The target was a resolvase HTH domain-containing protein from Lactobacillaceae: MPVISNNMAKAIKRQRGELNLKVSDLAEQTNLSRFTLYRVLNGTGEYVTDKTYNALNEWLYQKL

The starting antibody Fv had these heavy (HC) and light (LC) chains, each numbered sequentially: VH: EVQLVESGAEVKKPGSSVKVSCKASGGSFSNGPISWVRQAPGQGLEWMGRILPSRGSTRYAQKFQGRVTITADESTSTAYMELSSLRSEDTAVYYCARWAVPWIPGSKDYWGQGTTVTVSS VL: QSALTQPASVSGSLGQSVTISCTGTSSDVRLGDYVSWYQQHPGKAPNLMIYDTNRQSGVSNRFSGSKSGNTASLTISGLQAEDEADYYCSSYSVKIGYVFGGGTKLTVL

This is the structural model for those sequences.
């Protein structure tokens, strides 16, 4: 299972803050549950499914 | 390692269009953005836009909005940049690139060799 | 006009250190958290040296990056002849996209 690294979690937090998004907005944009997102945002080195990793990775790229 | 190879140099007349290709090899084409950057003689680097090949989504710098079109063909691992209504100030070297990102360990930049486009009457 | 401001040129003698600055130009175009530094020799594509404050693989530890507020700095210590090149900073701006500084020509005396 892939890992959400500290750098990736930092990138997600930064981009959500820059876009002024609630976690519910991020859930909509990524098609992920709020539970999954809270775990990623509040944890360190979280193991996730390939689906979750790919959704967050694509979401990060879309704002570049 | 990913390699980006661009199409050859072009000489164009004002008012025409140019389409530059960027073929990726040695890695996954769809896993990140392909950006286009130009550099006029003696000038700095200027970002034009990018495409996310997996979704076909684009973003363009405001200066080029309306004149630039960036596309991608996943089946050939090739991105394209088309600039229309050419003027002499569009004379430049055009680079494609895939930039390093902070959230991927060991992420590296990859740049094409550059395509010289000369616009002259 | 570049969204990021760099000095047009800097110079230093062999073995000395130089610092190149990069500053955001407005409240709408502020220096982002991820500042990159590129080295470009004539006729070549830009080469990534520093991403954020991390050196790329194969880049000498003579190159270091730092950032404080709206200003990033590239410091090159122990100057060598091959360091003579153009240097560009870049950053991401959610509002306007990817931005480059105007570039700095480094002359090694």
């Amino acid at each position: 299972m892939p890992v959400i690294s500290n750098n990736m979690a930092k990138a997600i937090k930064r981009q959500r803050g820059e876009l002024n998004l609630k976690v519910s907005d991020l859930a909509e944009q990524t098609n992920l549950s709020r539970f999954t997102l809270y775990r990623v945002l509040n944890g360190t080195g979280e193991y996730v499914t390939d689906k979750t990793y790919n959704a967050l990775n694509e979401w990060l790229y879309q704002k570049l | 390692e990913v390699q980006l190879v661009e199409s050859g140099a072009e000489v164009k007349k004002p008012g025409s269009s140019v389409k530059v290709s960027c073929k990726a090899s040695g890695g996954s084409f769809s896993n990140g953005p392909i950006s286009w950057v130009r550099q006029a003689p003696g000038q700095g680097l200027e970002w034009m836009g990018r495409i996310l090949p997996s979704r076909g989504s684009t973003r363009y710098a405001q200066k080029f909005q309306g004149r630039v079109t960036i596309t991608a063909d996943e089946s050939t691992s090739t991105a394209y940049m088309e600039l229309s209504s050419l003027r002499s100030e569009d004379t430049a070297v055009y680079y494609c690139a895939r930039w390093a990102v902070p959230w991927i360990p060991g992420s590296k930049d990859y740049w094409g060799q550059g395509t010289t486009v000369t616009v002259s009457s | 006009q570049s969204a990021l401001t760099q000095p047009a040129s800097v110079s230093g003698s062999l073995g000395q250190s130089v610092t190149i600055s990069c500053t955001g130009t407005s409240s709408d175009v502020r220096l982002g958290d991820y500042v990159s530094w590129y080295q470009q020799h004539p006729g070549k594509a830009p080469n990534l040296m520093i991403y954020d404050t991390n050196r790329q693989s194969g880049v000498s530890n003579r190159f270091s990056g730092s950032k404080s507020g709206n200003t990033a700095s590239l410091t090159i210590s122990g100057l060598q002849a091959e360091d003579e090149a153009d240097y560009y900073c870049s950053s991401y701006s959610v509002k306007i996209g990817y931005v480059f500084g105007g570039g700095t020509k480094l002359t090694v005396l």

All structures and binding effects were predicted by computation, and none was measured.

## Mutant 1: HC P105→E

HC P105, in CDR-H3, had no lasting contact with the target. Its replacement by glutamate was predicted to improve binding, and this mutant became the running best. HC E105 formed a hydrogen bond with target N7. The gain may have come from that bond, or from freeing the loop of proline's constraint.

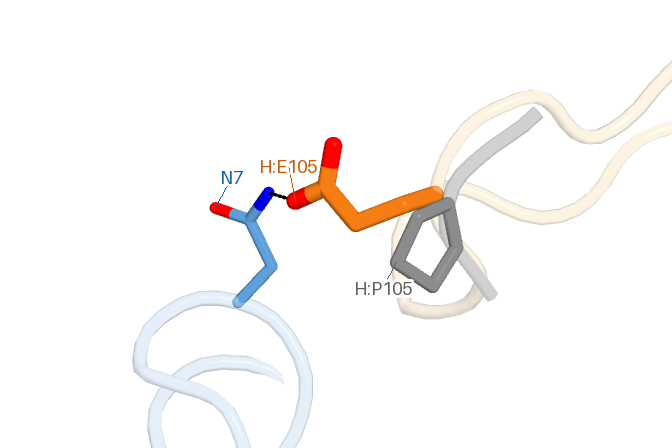
HC P105→E near target N7, with the old side chain gray, the new one orange and the target's residues blue. The close-ups each come from a single predicted structure, whose polar contacts are dashed; the text goes by what most predictions agree on, which may be fewer bonds.

## Mutant 2: HC P102→R and LC Y34→F

HC P102 in CDR-H3 grazed target N7, while LC Y34 in CDR-L1 grazed target A11 and R14. The double mutant was a poorer predicted binder than the running best and was dropped. HC R102 rested against target A11, but LC F34 made no steady contact, and HC E105 lost its hydrogen bond. Either a reshaped loop or the missing tyrosine hydroxyl could have been responsible.

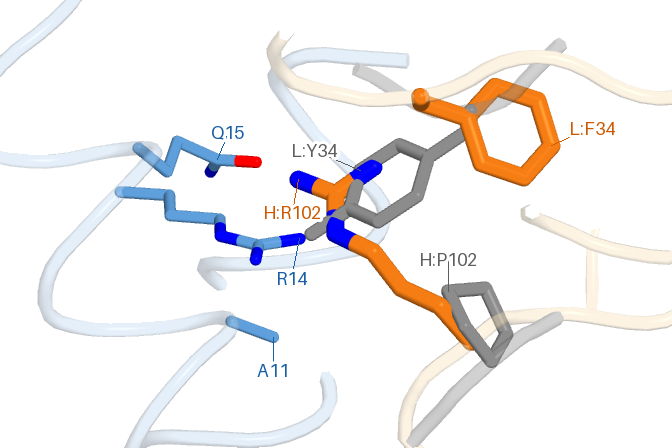
HC P102→R and LC Y34→F, with target A11, R14 and Q15.

## Mutant 3: HC W103→I

HC W103, in CDR-H3, nestled among target M8, A11, L60, Y61 and L64 and hydrogen-bonded to target N57. With isoleucine there, the modelled interface deteriorated sharply, and the running best stood. The binder could no longer be placed on the target with confidence. Isoleucine is hydrophobic, but it was probably too small for this broad patch, and its side chain cannot donate a hydrogen bond.

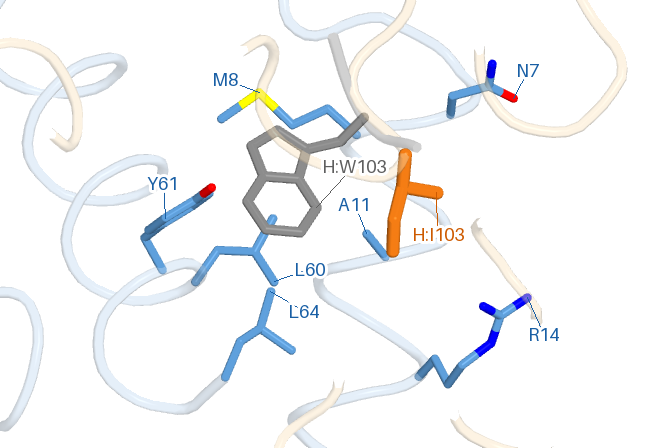
HC W103→I, with target N7, M8, A11, R14, L60, Y61 and L64.

## Mutant 4: LC V94→P

LC V94, in CDR-L3, lay against target E18 and L19. Proline left predicted binding about the same and was not kept. LC P94 had no steady contact, and the bond from HC E105 to target N7 disappeared, while HC S54 gained a hydrogen bond to target E58. The changes may have offset each other, or the lost contacts may have mattered little.

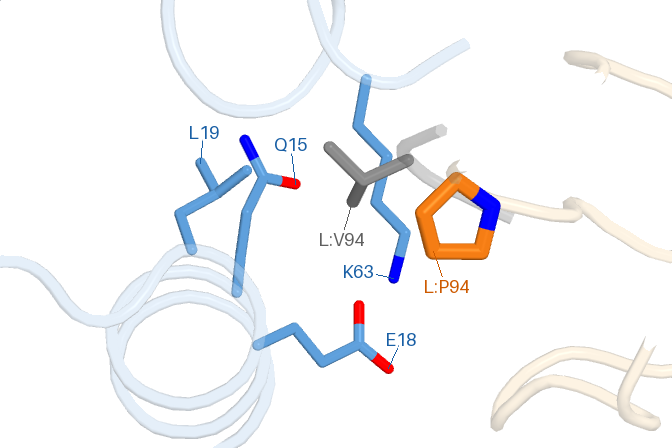
LC V94→P, with target Q15, E18, L19 and K63.

## Mutant 5: HC L52→W and LC V94→K

HC L52 in CDR-H2 touched target Y61 and Q62, and LC V94 touched target E18 and L19. The mutant was about level with the running best, which stayed in place. HC W52 extended its contacts to target E58, whereas LC K94 only brushed target L19. HC R50 and HC R59 lost their hydrogen bonds to the backbone of target Q62 and K63, respectively. Wider coverage by the large ring perhaps balanced these losses.

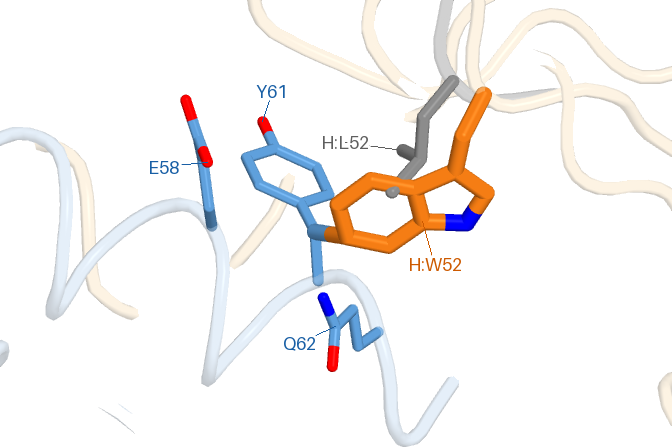
HC L52→W, with target E58, Y61 and Q62.

## Mutant 6: HC R50→Q and LC S93→K

HC R50 in CDR-H2 hydrogen-bonded to the backbone of target Q62, and LC S93 in CDR-L3 just reached target E18. Together the replacements were predicted to impair binding, so neither was retained.

HC Q50 bonded to the backbone of target L64 instead, and LC K93 formed a salt bridge with target E18. HC R55 and HC I104 gained contact with target Q62 and Y61, respectively, while HC E105 lost its bond. Arginine may suit the backbone oxygens at the target's C-terminal end better than neutral glutamine, although its effect was not isolated.

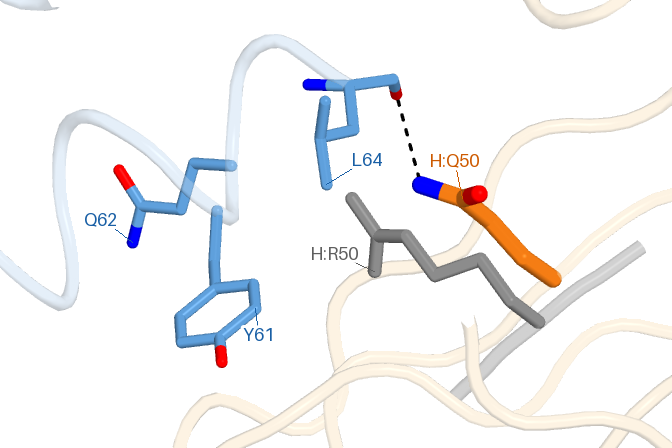
HC R50→Q, with target Y61, Q62 and L64.

## Mutant 7: HC W99→F and LC Y92→A

HC W99 in CDR-H3 had no stable target contact. LC Y92 in CDR-L3 leaned on target K63 and L64 and hydrogen-bonded to their backbone. The mutant was a better predicted binder and became the running best. Neither new residue touched the target steadily, so their contacts did not explain the gain. Smaller side chains may have let the loops settle more comfortably, but neither replacement could be credited alone.

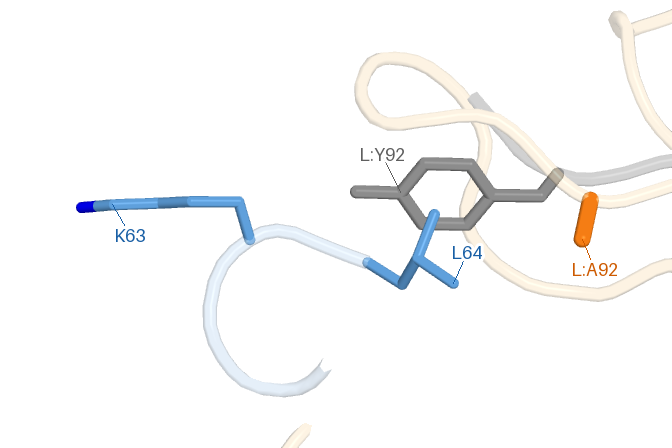
LC Y92→A, with target K63 and L64.

## Mutant 8: HC W103→Y

HC W103 still covered target M8, A11, L60, Y61 and L64 and bonded to target N57. Tyrosine was predicted to diminish binding and was discarded. HC Y103 kept the hydrogen bond and touched target N7, M8, A11 and L60, but no longer target Y61 or L64. Elsewhere, hydrogen bonds appeared from the HC N31 backbone to target Y61 and from LC Y34 to target R14, and LC A92 met target K63. These apparently could not make up for losing the broader indole ring.

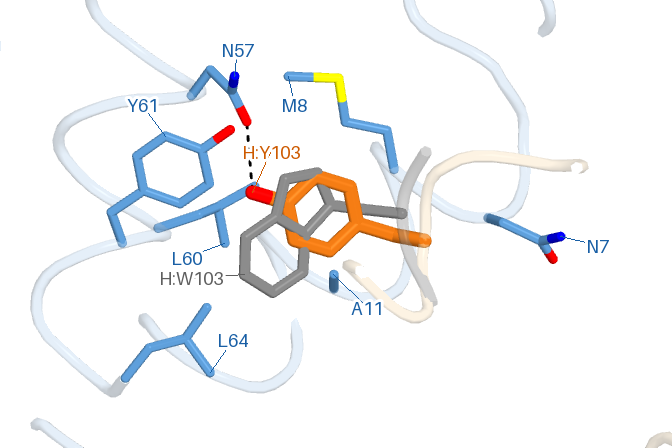
HC W103→Y, with target N7, M8, A11, N57, L60, Y61 and L64.

## Mutant 9: HC S54→F and HC R59→K

In CDR-H2, HC S54 hydrogen-bonded to target E58, while HC R59 lay along target L64 and bonded to its backbone. Predicted binding hardly changed, and the pair was not adopted. HC F54 rested on target E58, which HC R55 no longer pressed against, and HC K59 bonded to the backbone of target K63. Contacts seemed to have been exchanged for others of similar worth.

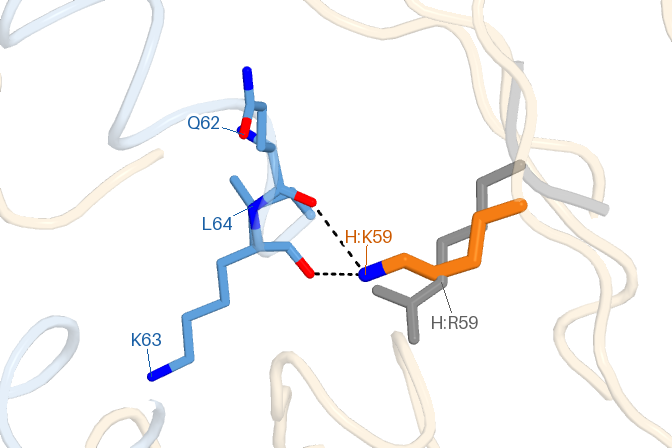
HC R59→K, with target Q62, K63 and L64.

## Mutant 10: HC T58→A

HC T58, in CDR-H2, made no persistent contact with the target. The alanine mutant was roughly equal by the score, leaving the running best unchanged. HC A58 made no such contact either, which probably explained the indifference.

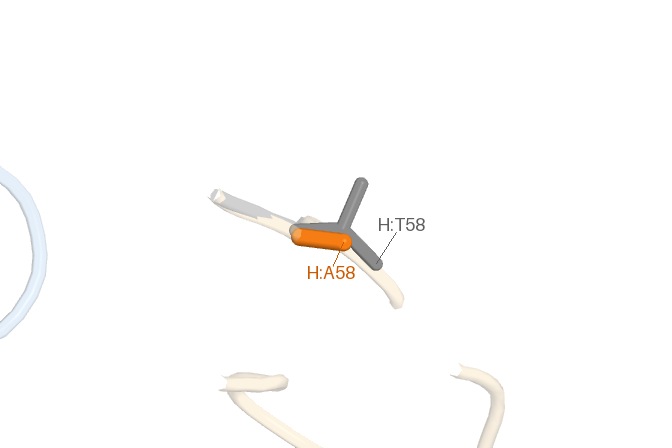
HC T58→A, with no target residue near enough to be drawn.

## Mutant 11: LC V94→T

LC V94 now touched target Q15, E18, L19 and K63. Threonine had little predicted effect on binding and was not carried forward. LC T94 kept all these neighbours except target E18. Its shape resembles valine's, and the site appeared to tolerate the added polarity.

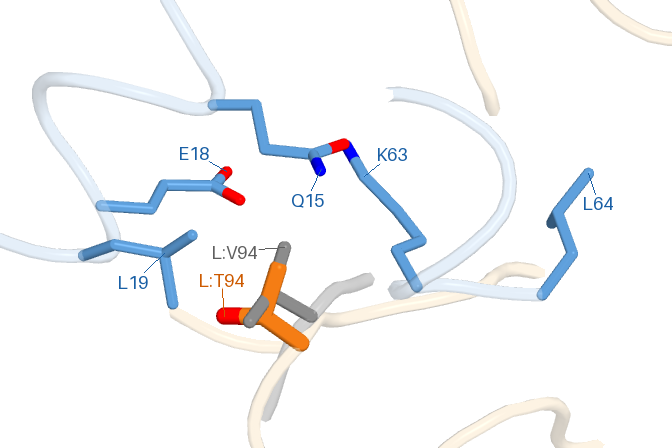
LC V94→T, with target Q15, E18, L19, K63 and L64.

## Mutant 12: HC W103→M and HC I104→N

HC W103 occupied its hydrophobic patch and bonded to target N57, while neighbouring HC I104 skimmed target N57 and Y61. The mutant was far inferior by the score and was rejected. HC M103 reached only target M8, L60 and Y61, without the hydrogen bond, and HC N104 grazed target Y61. HC P102 gained contact with target A11, and LC Y34 with target R14. Given the earlier single replacements, losing tryptophan was the likeliest cause, though HC I104→N may have contributed.

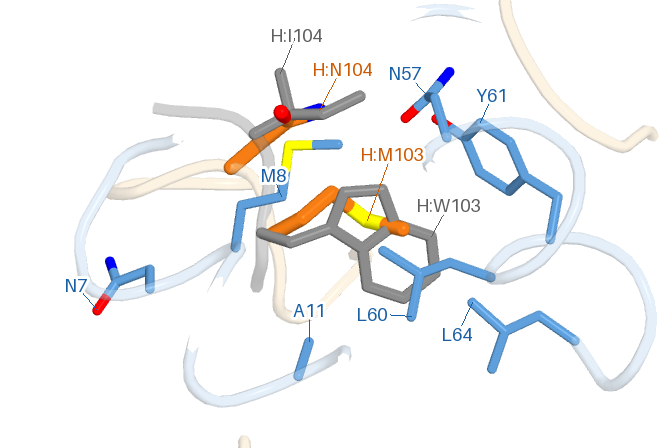
HC W103→M and HC I104→N, with target N7, M8, A11, N57, L60, Y61 and L64.

## Mutant 13: HC L52→I and HC R59→K

HC L52 sat against target Y61 and Q62, and HC R59 touched target L64 and bonded to its backbone. The replacements were predicted to boost binding, and both entered the running best. HC I52 kept contact with target Y61 alone, and HC K59 bonded to the backbone of target Q62. LC D33 and LC Y34 both came against target K63, the aspartate forming a salt bridge.

A shift in fit may thus have engaged CDR-L1 more favorably. HC R59→K had brought no gain alongside HC S54→F, which hinted at a role for isoleucine or for the combination, without proving either.

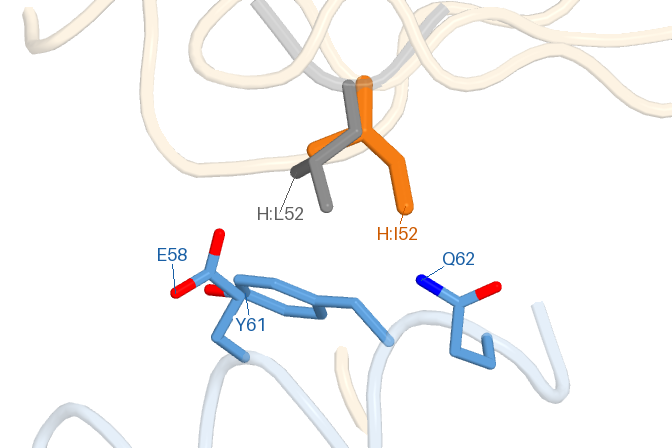
HC L52→I, with target E58, Y61 and Q62.

## Mutant 14: LC V94→I

LC V94 contacted target Q15, E18, L19 and K63, and its backbone hydrogen-bonded to target E18. The isoleucine mutant was a comparable predicted binder, so valine stayed. LC I94 preserved all those interactions and also reached target Q62. Like the other replacements here, it suggested a permissive position where extra contact added little.

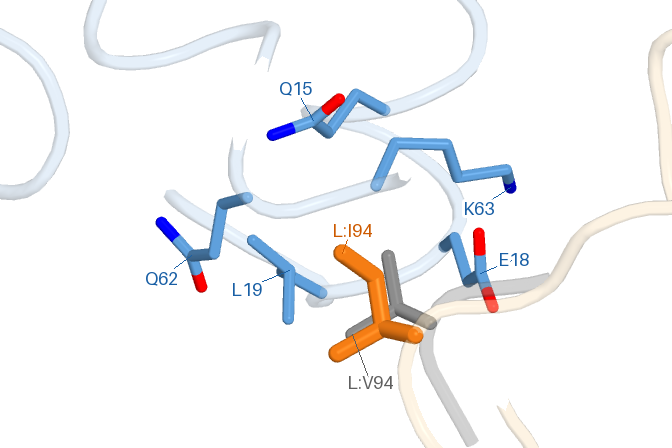
LC V94→I, with target Q15, E18, L19, Q62 and K63.

## Mutant 15: LC Y34→N

LC Y34, in CDR-L1, rested against target K63. With asparagine, the modelled interface deteriorated, and tyrosine was kept. LC N34 only brushed target R14. LC D33 moved its contact and salt bridge from target K63 to R14, and no longer lay near the like-charged target E18. That relief was apparently insufficient, perhaps because the tyrosine ring had helped seat target K63.

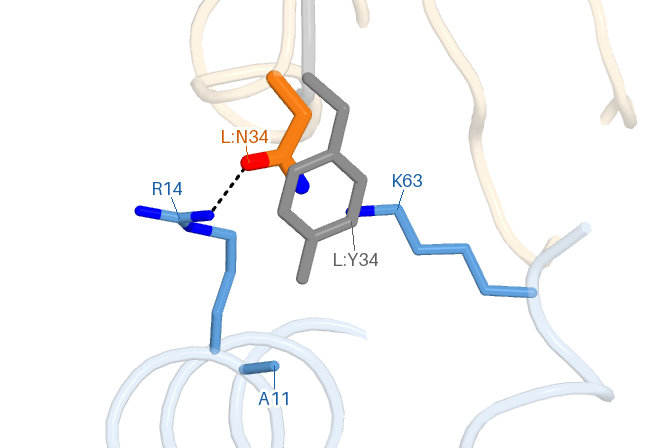
LC Y34→N, with target A11, R14 and K63.

## The final design

Mutant 13 was the overall best and a far better predicted binder than the start, with a confidently modelled interface. It carried HC L52→I, HC R59→K, HC W99→F, HC P105→E and LC Y92→A.

Its sequence was: VH: EVQLVESGAEVKKPGSSVKVSCKASGGSFSNGPISWVRQAPGQGLEWMGRIIPSRGSTKYAQKFQGRVTITADESTSTAYMELSSLRSEDTAVYYCARFAVPWIEGSKDYWGQGTTVTVSS VL: QSALTQPASVSGSLGQSVTISCTGTSSDVRLGDYVSWYQQHPGKAPNLMIYDTNRQSGVSNRFSGSKSGNTASLTISGLQAEDEADYYCSSASVKIGYVFGGGTKLTVL

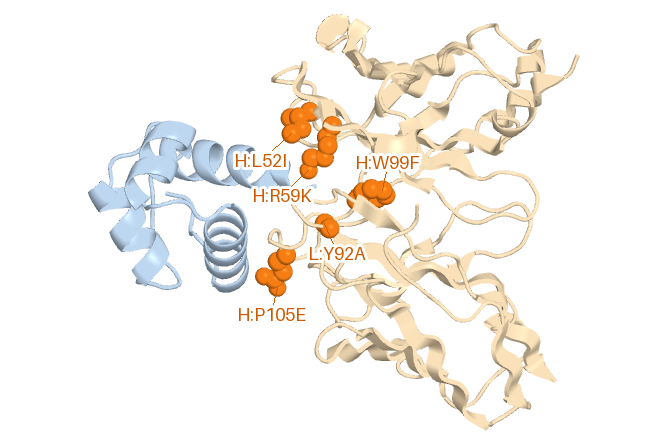
The final complex, with the target pale blue, the binder pale orange and side chains that differ from the start as orange spheres.

## What the predictions favored

Above all, the predictions favored tryptophan at HC 103, whose broad ring spanned target M8, A11, L60, Y61 and L64 while bonding to target N57. Around it, the compact nonpolar HC P33, HC I52 and HC V101 met target Y61. Positive side chains suited CDR-H2, where HC R50 and HC K59 bonded to the target's C-terminal backbone and HC R55 paired with target E58. Acidic LC D33 and aromatic LC Y34 together held target K63.

The smaller HC F99 and LC A92 were favored as a pair. Glutamate was preferred to proline at HC 105, although its bond to target N7 did not persist in the final model. LC 94 accepted varied side chains, and HC 58 accepted alanine.

The predictions argued against smaller residues at HC 103 and asparagine at LC 34, as well as HC P102→R with LC Y34→F and HC R50→Q with LC S93→K. An added contact, even a salt bridge, did not by itself ensure better predicted binding.